Antibody Fv designs against a Hyphomicrobiales tautomerase

Target tautomerase: MPLLKIHTIEGRTSEEISTLLDVLHRAMVDSFGVPEDDRYQILSQHPADHLRALDTGLGFTRTKKFVLVEIVSRPRPRAQKELFYEKACSGLLRACGIGSTDVMFTFVTNSDEDWSFGLGQAQFLTGAL

Starting Fv, numbered sequentially along each chain: VH: EVQLQQSGAELVRPGALVKLSCKASGFIFRYLTLHWVKQRPEQGLEWIGWIIVPDGDAIYDPRFRGKASITADTSSNTAYLQLSSLTSEDAAVYYCATDPEGYRPDGGYWGQGTTLTVSA VL: DIQMTQSPSSLFASLGGKVTITCKASQDINGFLAWFQHKPGKGPRLLIHYTSTLQPGIPSRFSGSGSGRDYSFSISNLEPEDIATYYCLQYDNYWTFGGGTKLEIK

The predicted pose of the binder on its target:
């Protein structure tokens, strides 16, 4: 049940945004093996001077196509995370024209008790999930 | 009921090909990651690889590339392990398994195992 | 390529006693370690996942602990049905099994 927070630089159309979000969702399903209807995405578009990303000395250049994907999730194995980076980057290039040097990921790990999907209940603790 | 039901014992000749099956009951099959594991007598458990069913692609331990082929059939809720060019080193019990942590039902299910014997 | 070193390879213990088995990973596996019981003629049985979480129906006399590279598994109040081979499994980066520990009860 991951929550994806996606940060972009402004300038994309609604259709471009929809394609980007669909690509990330497909990559998540195919890497984590979760239900297709586990979809929680927040997209934020930022003025260019409000989103600053360098290369951490890795030797590549970011463009205005830069995308930061923050994944809030219960613990996930390394293999699932690495598969997600690979599949997401492949899909973003193929469907959106976004090169991998413009894509950054970070996971924020939490626990069962940190989720309430509604009804004022923690569904991972009640056994509903 | 939730179970992984594997195909029966196989006796095959060296150089032959065999296809083992693992039928998943009580799972939502398209959510599964299915693993195959080899156990030779007096030797431990060796991971062969997995298939993430929604992805449809298999990943293998390097020791089994070119030996093993893992597939899944969503119409029959069945995963398969194909072993080619059989030798005495392939004689073992083969298990299918789900991840230790699974999306409903709870993870950590194993099949009963399939004994593969390669004739002398 | 994560290697798992499981110790000891065999154990002898008394009914009602306690045993401890360890697994050491070649790199940090972030708590993604499971423990299995395996008896001849049956498929392995998952006892514990994510270091210390007992599977439903597993008695509390089974326990697990650890972090990083170093993990332990204990059985207290040993019973005759505990005669089996026990394995650890790291599942952080694909799967790697420990070498196994054969438990015998005198």
């Amino acid at each position: 049940m991951p929550l994806l927070k996606i940060h972009t630089i402004e300038g994309r159309t609604s259709e471009e945004i929809s394609t980007l979000l669909d690509v990330l969702h497909r990559a998540m399903v195919d890497s984590f093996g979760v239900p297709e209807d586990d979809r929680y995405q927040i997209l934020s578009q930022h003025p260019a001077d409000h989103l600053r990303a360098l290369d951490t000395g890795l030797g590549f250049t970011r463009t205005k196509k830069f995308v930061l994907v923050e994944i809030v999730s219960r613990p996930r194995p390394r293999a699932q995370k690495e598969l997600f980076y690979e599949k997401a980057c492949s899909g973003l290039l193929r469907a959106c024209g976004i090169g991998s040097t413009d894509v950054m990921f970070t996971f924020v790990t939490n626990s069962d008790e940190d989720w309430s999907f509604g009804l004022g209940q923690a569904q991972f603790l009640t056994g509903a999930l | 009921e939730v179970q992984l039901q594997q195909s029966g014992a196989e006796l095959v000749r060296p150089g032959a090909l065999v296809k083992l099956s693992c039928k998943a009951s009580g799972f939502i099959f398209r959510y599964l990651t299915l693993h195959w594991v080899k156990q030779r007598p007096e030797q431990g458990l060796e991971w062969i690889g997995w298939i993430i069913v929604p992805d449809g692609d298999a990943i293998y331990d390097p020791r089994f590339r070119g030996k093993a082929s893992i597939t899944a059939d969503t119409s029959s809720n069945t995963a398969y392990l194909q072993l080619s060019s059989l030798t005495s080193e392939d004689a073992a019990v083969y298990y299918c398994a789900t991840d230790p942590e699974g999306y409903r039902p709870d993870g950590g299910y194993w099949g009963q195992g399939t004994t593969l014997t390669v004739s002398a | 390529d994560i290697q798992m070193t499981q110790s000891p390879s065999s154990l002898f213990a008394s009914l009602g006693g306690k045993v401890t088995i360890t697994c050491k990973a070649s790199q940090d596996i972030n708590g993604f370690l499971a423990w299995f019981q395996h008896k001849p003629g049956k498929g392995p049985r998952l006892l514990i996942h994510y270091t210390s979480t007992l599977q439903p129906g597993i008695p509390s006399r089974f326990s697990g602990s650890g972090s990083g590279r170093d993990y332990s598994f204990s059985i207290s109040n040993l019973e005759p049905e505990d005669i089996a081979t026990y394995y650890c499994l790291q599942y952080d980066n694909y799967w790697t099994f420990g070498g196994g520990t054969k438990l015998e009860i005198k």

All structures and binding outcomes here were computed, not measured.

1. The first design made the replacement light Y94D, removing a tyrosine that rested against target Ala79. Basically, Y94D pushed predicted binding sharply downward, and the starting design was kept. No reliable pose emerged, but a short, charged carboxylate was probably a poor substitute for a ring beside this nonpolar helix residue.

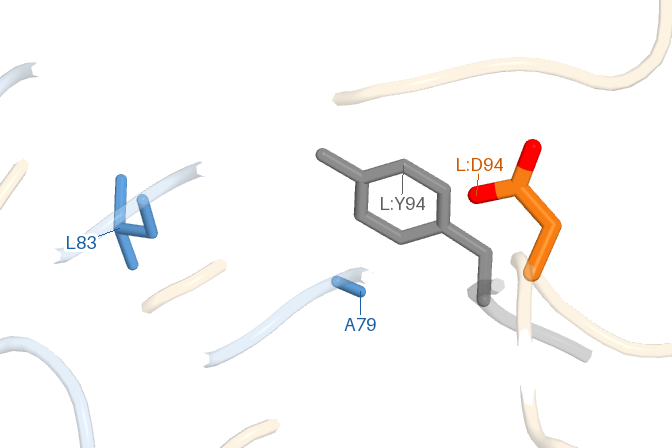
Light Y94D near target Ala79 and Leu83, with the old side chain gray, the new one orange and target residues blue. Only one of the repeated predictions is pictured each time, with dashes for its possible hydrogen bonds; the discussion ignores those that don't recur across predictions.

2. Heavy P54N was paired with light D92T. Heavy Pro54 had grazed target Val29, Asp30 and Gly33, while light Asp92 lay against target Arg78 and hydrogen-bonded to the backbone of Arg78 and Ala79. Against this pair, the best design so far held a large advantage in predicted binding. The variant could not be placed with confidence. Branched threonine may have disturbed the backbone pairing, though either replacement could have been responsible.

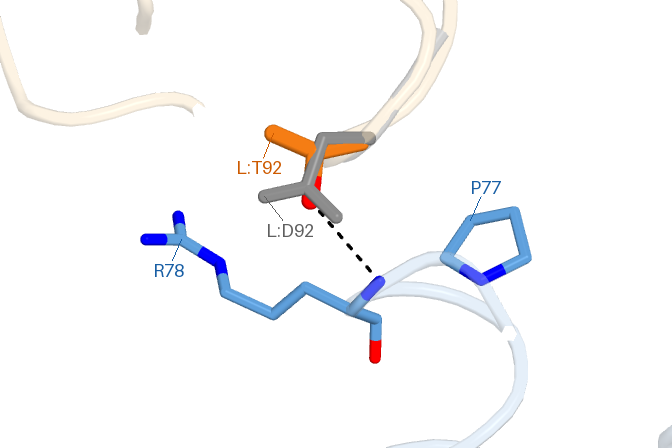
Light D92T beside target Pro77 and Arg78.

3. Heavy P54S changed only the proline that skimmed target Val29, Asp30 and Gly33. With P54S in place, the binder was predicted to outperform the best design so far, and the replacement was carried forward. Serine hydrogen-bonded to target Asp30 and the backbone of Val29, suggesting that a small donor suited this helix end, where proline could offer none. Elsewhere, heavy Arg30 gained a salt bridge to target Glu36, and heavy Ile52 and Pro105 met target Ser31 and Pro77, respectively.

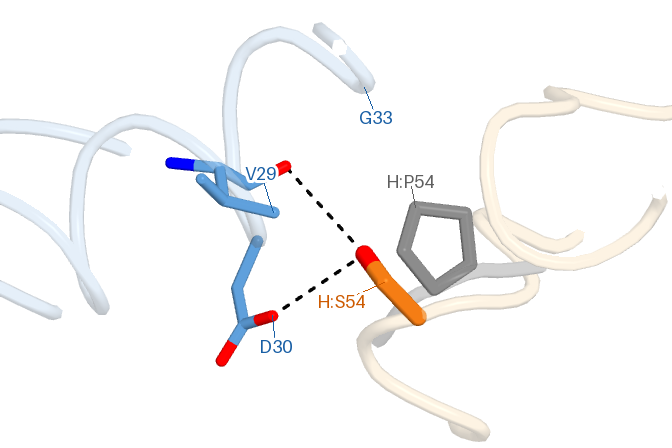
Heavy P54S with target Val29, Asp30 and Gly33.

4. Heavy D55T removed an aspartate that sat against the like-charged target Asp30 while forming a salt bridge with target Lys87. In essence, D55T moved modelled binding downward and was dropped. Threonine still touched Asp30, and heavy Asp57 took up the bridge to Lys87, but heavy Ser54 lost its bond to target Val29 and heavy Ile59 left target Leu83. The aspartate's bridge was apparently worth more than relief from the repulsion.

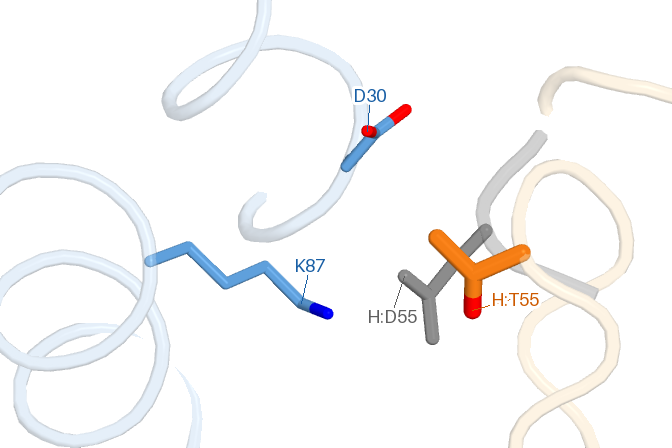
Heavy D55T with target Asp30 and Lys87.

5. Light Y94I put an aliphatic side chain where tyrosine met target Ala79. Between Y94I and the best design so far, predicted binding heavily favored the latter. The variant had no dependable pose. Hydrophobicity alone seemed insufficient here, perhaps because branched isoleucine could not reproduce tyrosine's flat shape and reach.

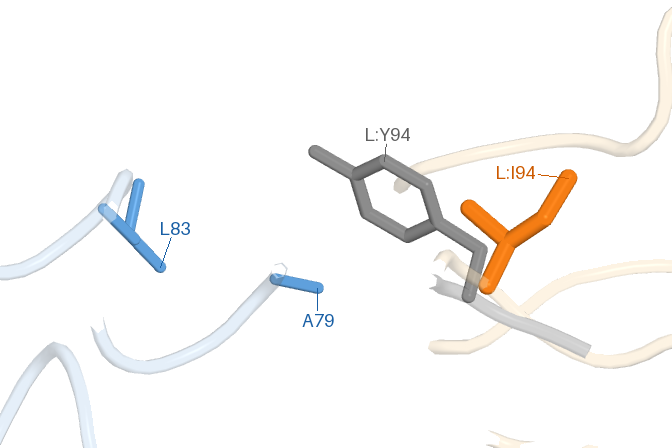
Light Y94I near target Ala79 and Leu83.

6. Heavy G102S and Y103I altered neighbors in the third heavy loop. The Gly102 backbone had hydrogen-bonded to target Arg76, and Tyr103 had touched target Met1 and hydrogen-bonded to target Asp38. With both in place, the binder was predicted to fall far short of the best design so far. Serine made no lasting contact, and isoleucine lay against target Arg74 instead. Losing the hydrogen bonds probably mattered, although the replacements were not tested separately.

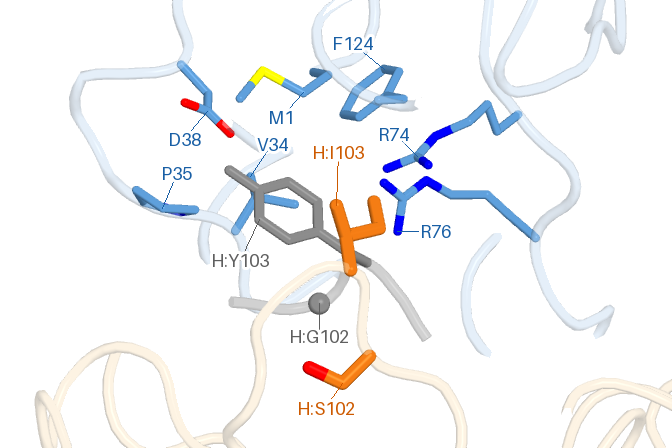
Heavy G102S and Y103I among target Met1, Asp38, Arg74 and Arg76.

7. Heavy Y31S shortened a side chain that leaned on target Pro35. Basically, Y31S pushed predicted binding upward, and it was retained alongside heavy P54S. Serine still met Pro35, so that contact did not require a ring. Heavy Trp50 settled against target Leu83, while heavy Ile52 left target Ser31. The gain may have reflected this resettling more than any preference for serine itself.

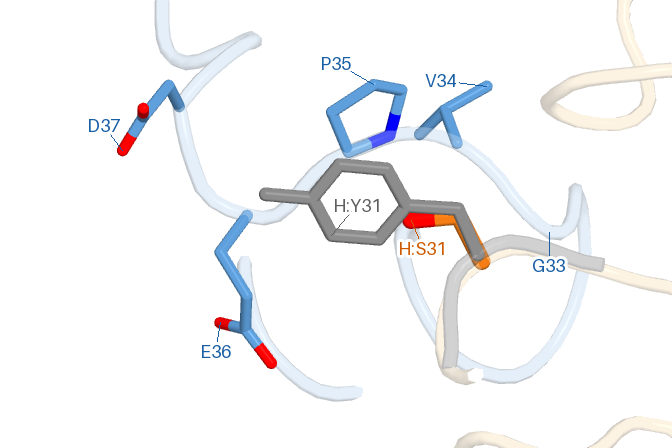
Heavy Y31S along the target stretch from Gly33 to Asp37.

8. Light F32I and D92N came together. Light Phe32 had covered target Pro75, Arg76 and Pro77, and light Asp92 had paired with the backbone of target Arg78 and Ala79. In computed binding, the advantage went to the best design so far by a wide margin. Asparagine preserved the backbone bonds, but isoleucine reached only Pro77. The pose shifted, bringing heavy Glu101 near the like-charged target Asp38. Reduced cover of the proline loop was a plausible cause, though the lost charge could also have contributed.

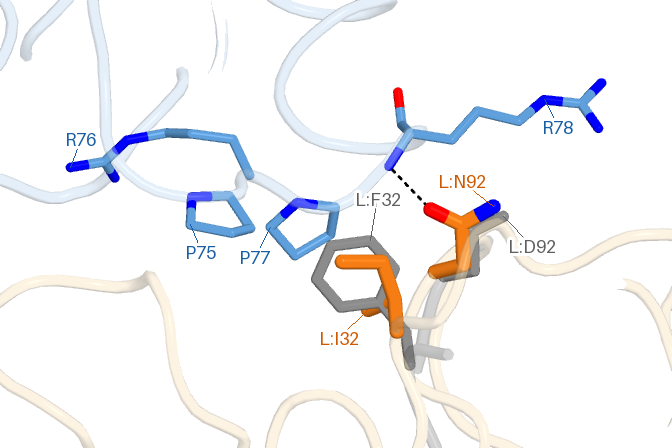
Light F32I and D92N beside target Pro75, Arg76, Pro77 and Arg78.

9. Heavy R30K was combined with heavy P105R. By this stage Arg30 only brushed target Glu36, and Pro105 had no consistent partner. With these replacements, the binder outperformed the best design so far in the predictions, and both were kept. Lysine stayed at the fringe of Glu36, and the new arginine just reached target Gly127. Such faint contacts did not explain the gain or show which replacement supplied it.

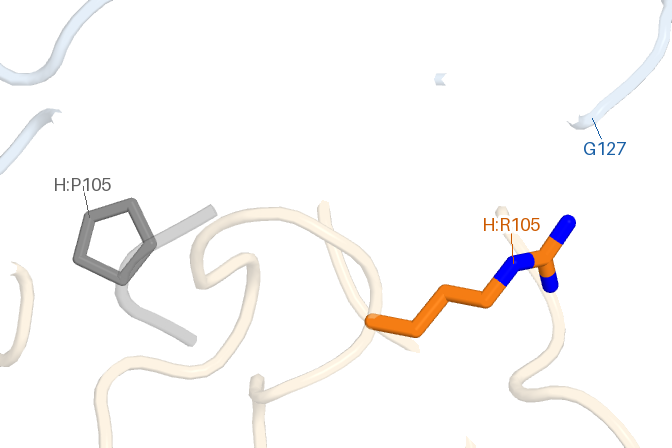
Heavy P105R near target Gly127, with the old binder laid onto the new pose.

10. Light N93G and Y94F changed the asparagine lying against target Arg78 and the tyrosine against target Ala79. Overall, the pair drove expected binding downward and was set aside. Glycine merely grazed Ala79, and phenylalanine held no stable contact. Light Gln27 also lost its hydrogen bond to Arg78, and heavy Trp50 left target Leu83. Glycine's flexibility, the missing hydroxyl or both may have loosened the loop.

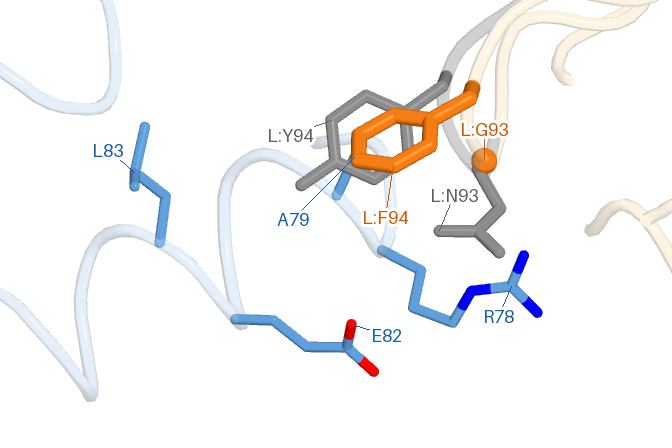
Light N93G and Y94F with target Arg78, Ala79, Glu82 and Leu83.

11. Heavy S54G accompanied light Y91L. The serine had hydrogen-bonded to target Val29 and Asp30, whereas the tyrosine scarcely reached target Pro77. Set against this variant, the best design so far kept the advantage in predicted binding. Glycine only skimmed target Arg26 and Asp30, and leucine remained marginal at Pro77. The lost serine hydroxyl seemed the likelier cause, although it was not isolated.

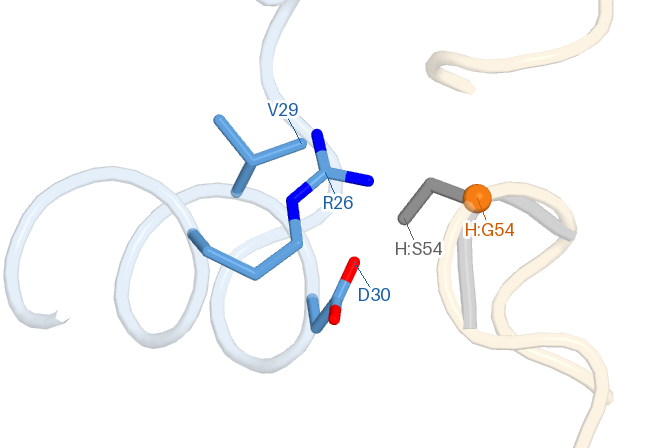
Heavy S54G near target Arg26, Val29 and Asp30.

12. Light F32S put a small polar residue in place of the ring spanning target Pro75, Arg76 and Pro77. With F32S, the binder was expected to underperform the best design so far. Serine hardly reached Pro77. Light Tyr91 closed onto that proline and light Asp92 onto target Arg78, but these contacts apparently could not replace a broad aromatic face against proline rings.

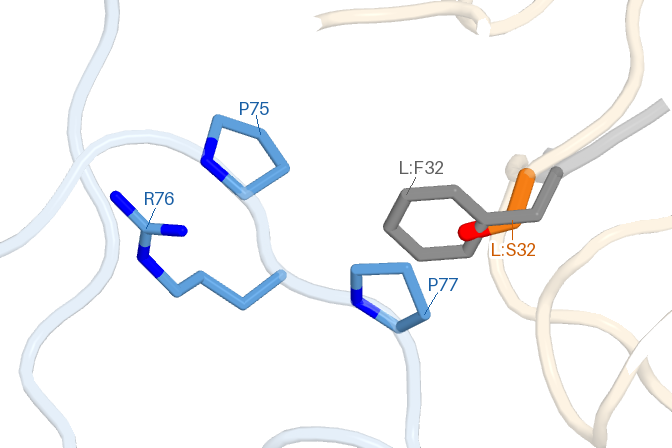
Light F32S with target Pro75, Arg76 and Pro77.

13. Light F32E exchanged the same ring, over target Arg76 and its flanking prolines, for an acidic side chain. Basically, F32E sent modelled binding steeply downward, so phenylalanine stayed. No trustworthy pose was found. Despite the nearby arginine, this patch seemed to favor nonpolar cover over an opposite charge.

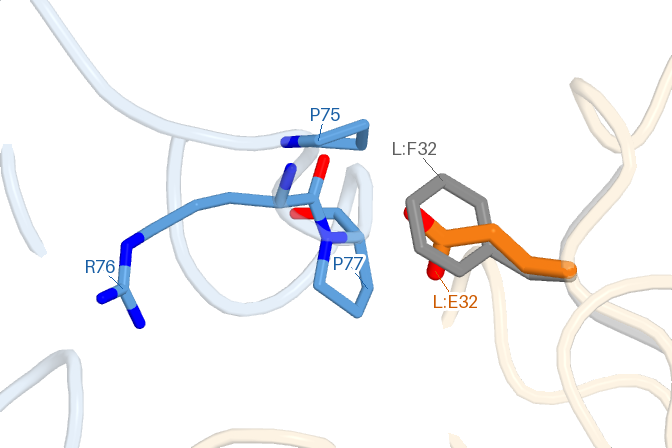
Light F32E near target Pro75, Arg76 and Pro77, with the variant laid onto the earlier design's pose.

14. Heavy S31Y restored the original tyrosine where serine touched target Pro35. S31Y versus the best design so far was roughly a tie in predicted binding, and serine remained. Tyrosine met Pro35 as well. Serine's earlier advantage may therefore have depended on its surroundings, which now included heavy Lys30 and Arg105.

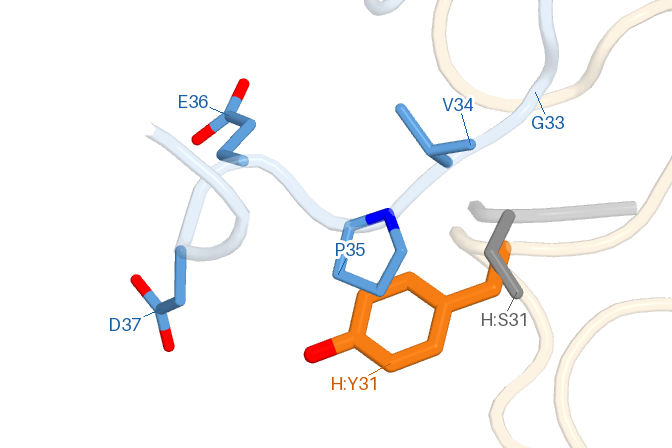
Heavy S31Y beside target Val34, Pro35 and Glu36.

15. Heavy I59H was joined by light N93Y. The isoleucine had rested on target Leu83, and the asparagine on target Arg78. With both in place, the binder was predicted to surpass the best design so far, and both were carried forward. Tyrosine lay across target Arg78, Ala79 and Glu82 and hydrogen-bonded to Glu82. Histidine found no steady partner, but heavy Asp57 gained a salt bridge to target Lys87. Either the wider helix contact or the added bridge could have helped.

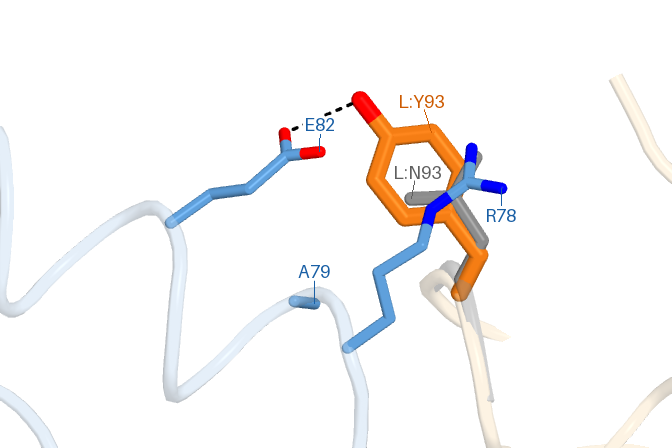
Light N93Y with target Arg78, Ala79 and Glu82.

16. Heavy S54V and D55R replaced the serine hydrogen-bonded to target Asp30 and the aspartate that adjoined Asp30 and bridged to target Lys87. Together they pushed computed binding far downward and were discarded. Arginine formed a salt bridge with Asp30 but brought positive charge near Lys87, while valine made only glancing contacts. Heavy Trp50 and Ile52 also lost their packing. The new bridge probably could not repay the lost hydrogen bond and the repulsion at Lys87.

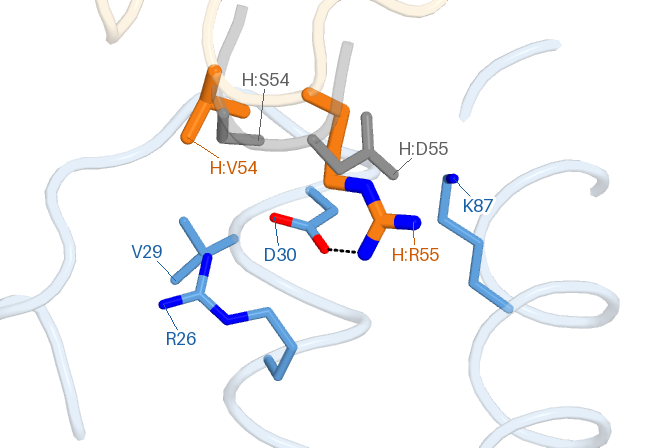
Heavy S54V and D55R among target Arg26, Val29, Asp30 and Lys87.

17. Light Y50P and Y93N removed one tyrosine from target Pro75 and another from target Arg78, Ala79 and Glu82. Compared for predicted binding, this variant and the best design so far came out about even, and neither replacement was adopted. Proline had no persistent contact, and asparagine touched only Arg78. The contacts did not explain the tie, which cautioned against crediting light Tyr93 alone for design 15.

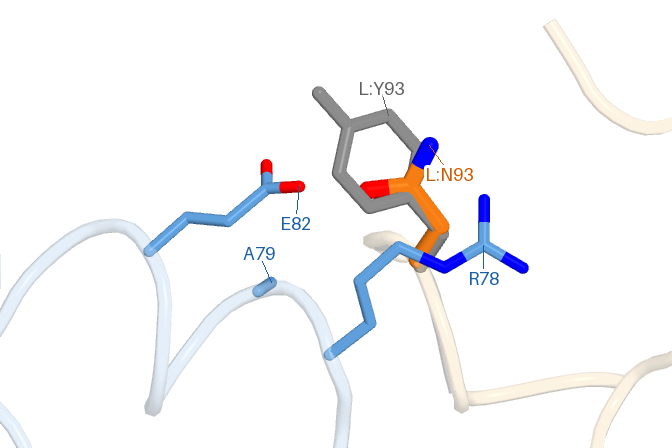
Light Y93N beside target Arg78, Ala79 and Glu82.

Design 15 was the best overall, with a confidently modelled interface and far better predicted binding than the start. It carried heavy R30K, Y31S, P54S, I59H and P105R, plus light N93Y.

Final sequence: VH: EVQLQQSGAELVRPGALVKLSCKASGFIFKSLTLHWVKQRPEQGLEWIGWIIVSDGDAHYDPRFRGKASITADTSSNTAYLQLSSLTSEDAAVYYCATDPEGYRRDGGYWGQGTTLTVSA VL: DIQMTQSPSSLFASLGGKVTITCKASQDINGFLAWFQHKPGKGPRLLIHYTSTLQPGIPSRFSGSGSGRDYSFSISNLEPEDIATYYCLQYDYYWTFGGGTKLEIK

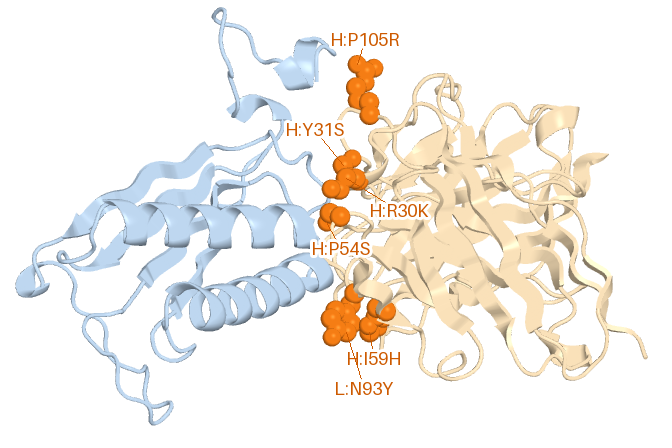
The whole final complex, with the target pale blue, the binder pale orange and side chains that differ from the start as orange spheres.

On the light chain, the predictions favored an aromatic Phe32 over target Pro75 to Pro77, Tyr94 against target Ala79, and Asp92 paired with the backbone of target Arg78 and Ala79. On the heavy chain, they favored a small hydrogen-bond donor, Ser54, at target Asp30, an acidic Asp55 facing target Lys87, and Gly102 with Tyr103 reaching target Met1 and Asp38. The evidence for light Asp92 and heavy Gly102 and Tyr103 came only from paired replacements. Heavy position 31 and light positions 50 and 93 appeared more tolerant.

The predictions disfavored small, branched or acidic substitutes for light Phe32, and every design that changed light Tyr94. They also went against designs that gave up the heavy Ser54 hydroxyl or the heavy Asp55 charge, even when the change relieved an apparent repulsion with target Asp30.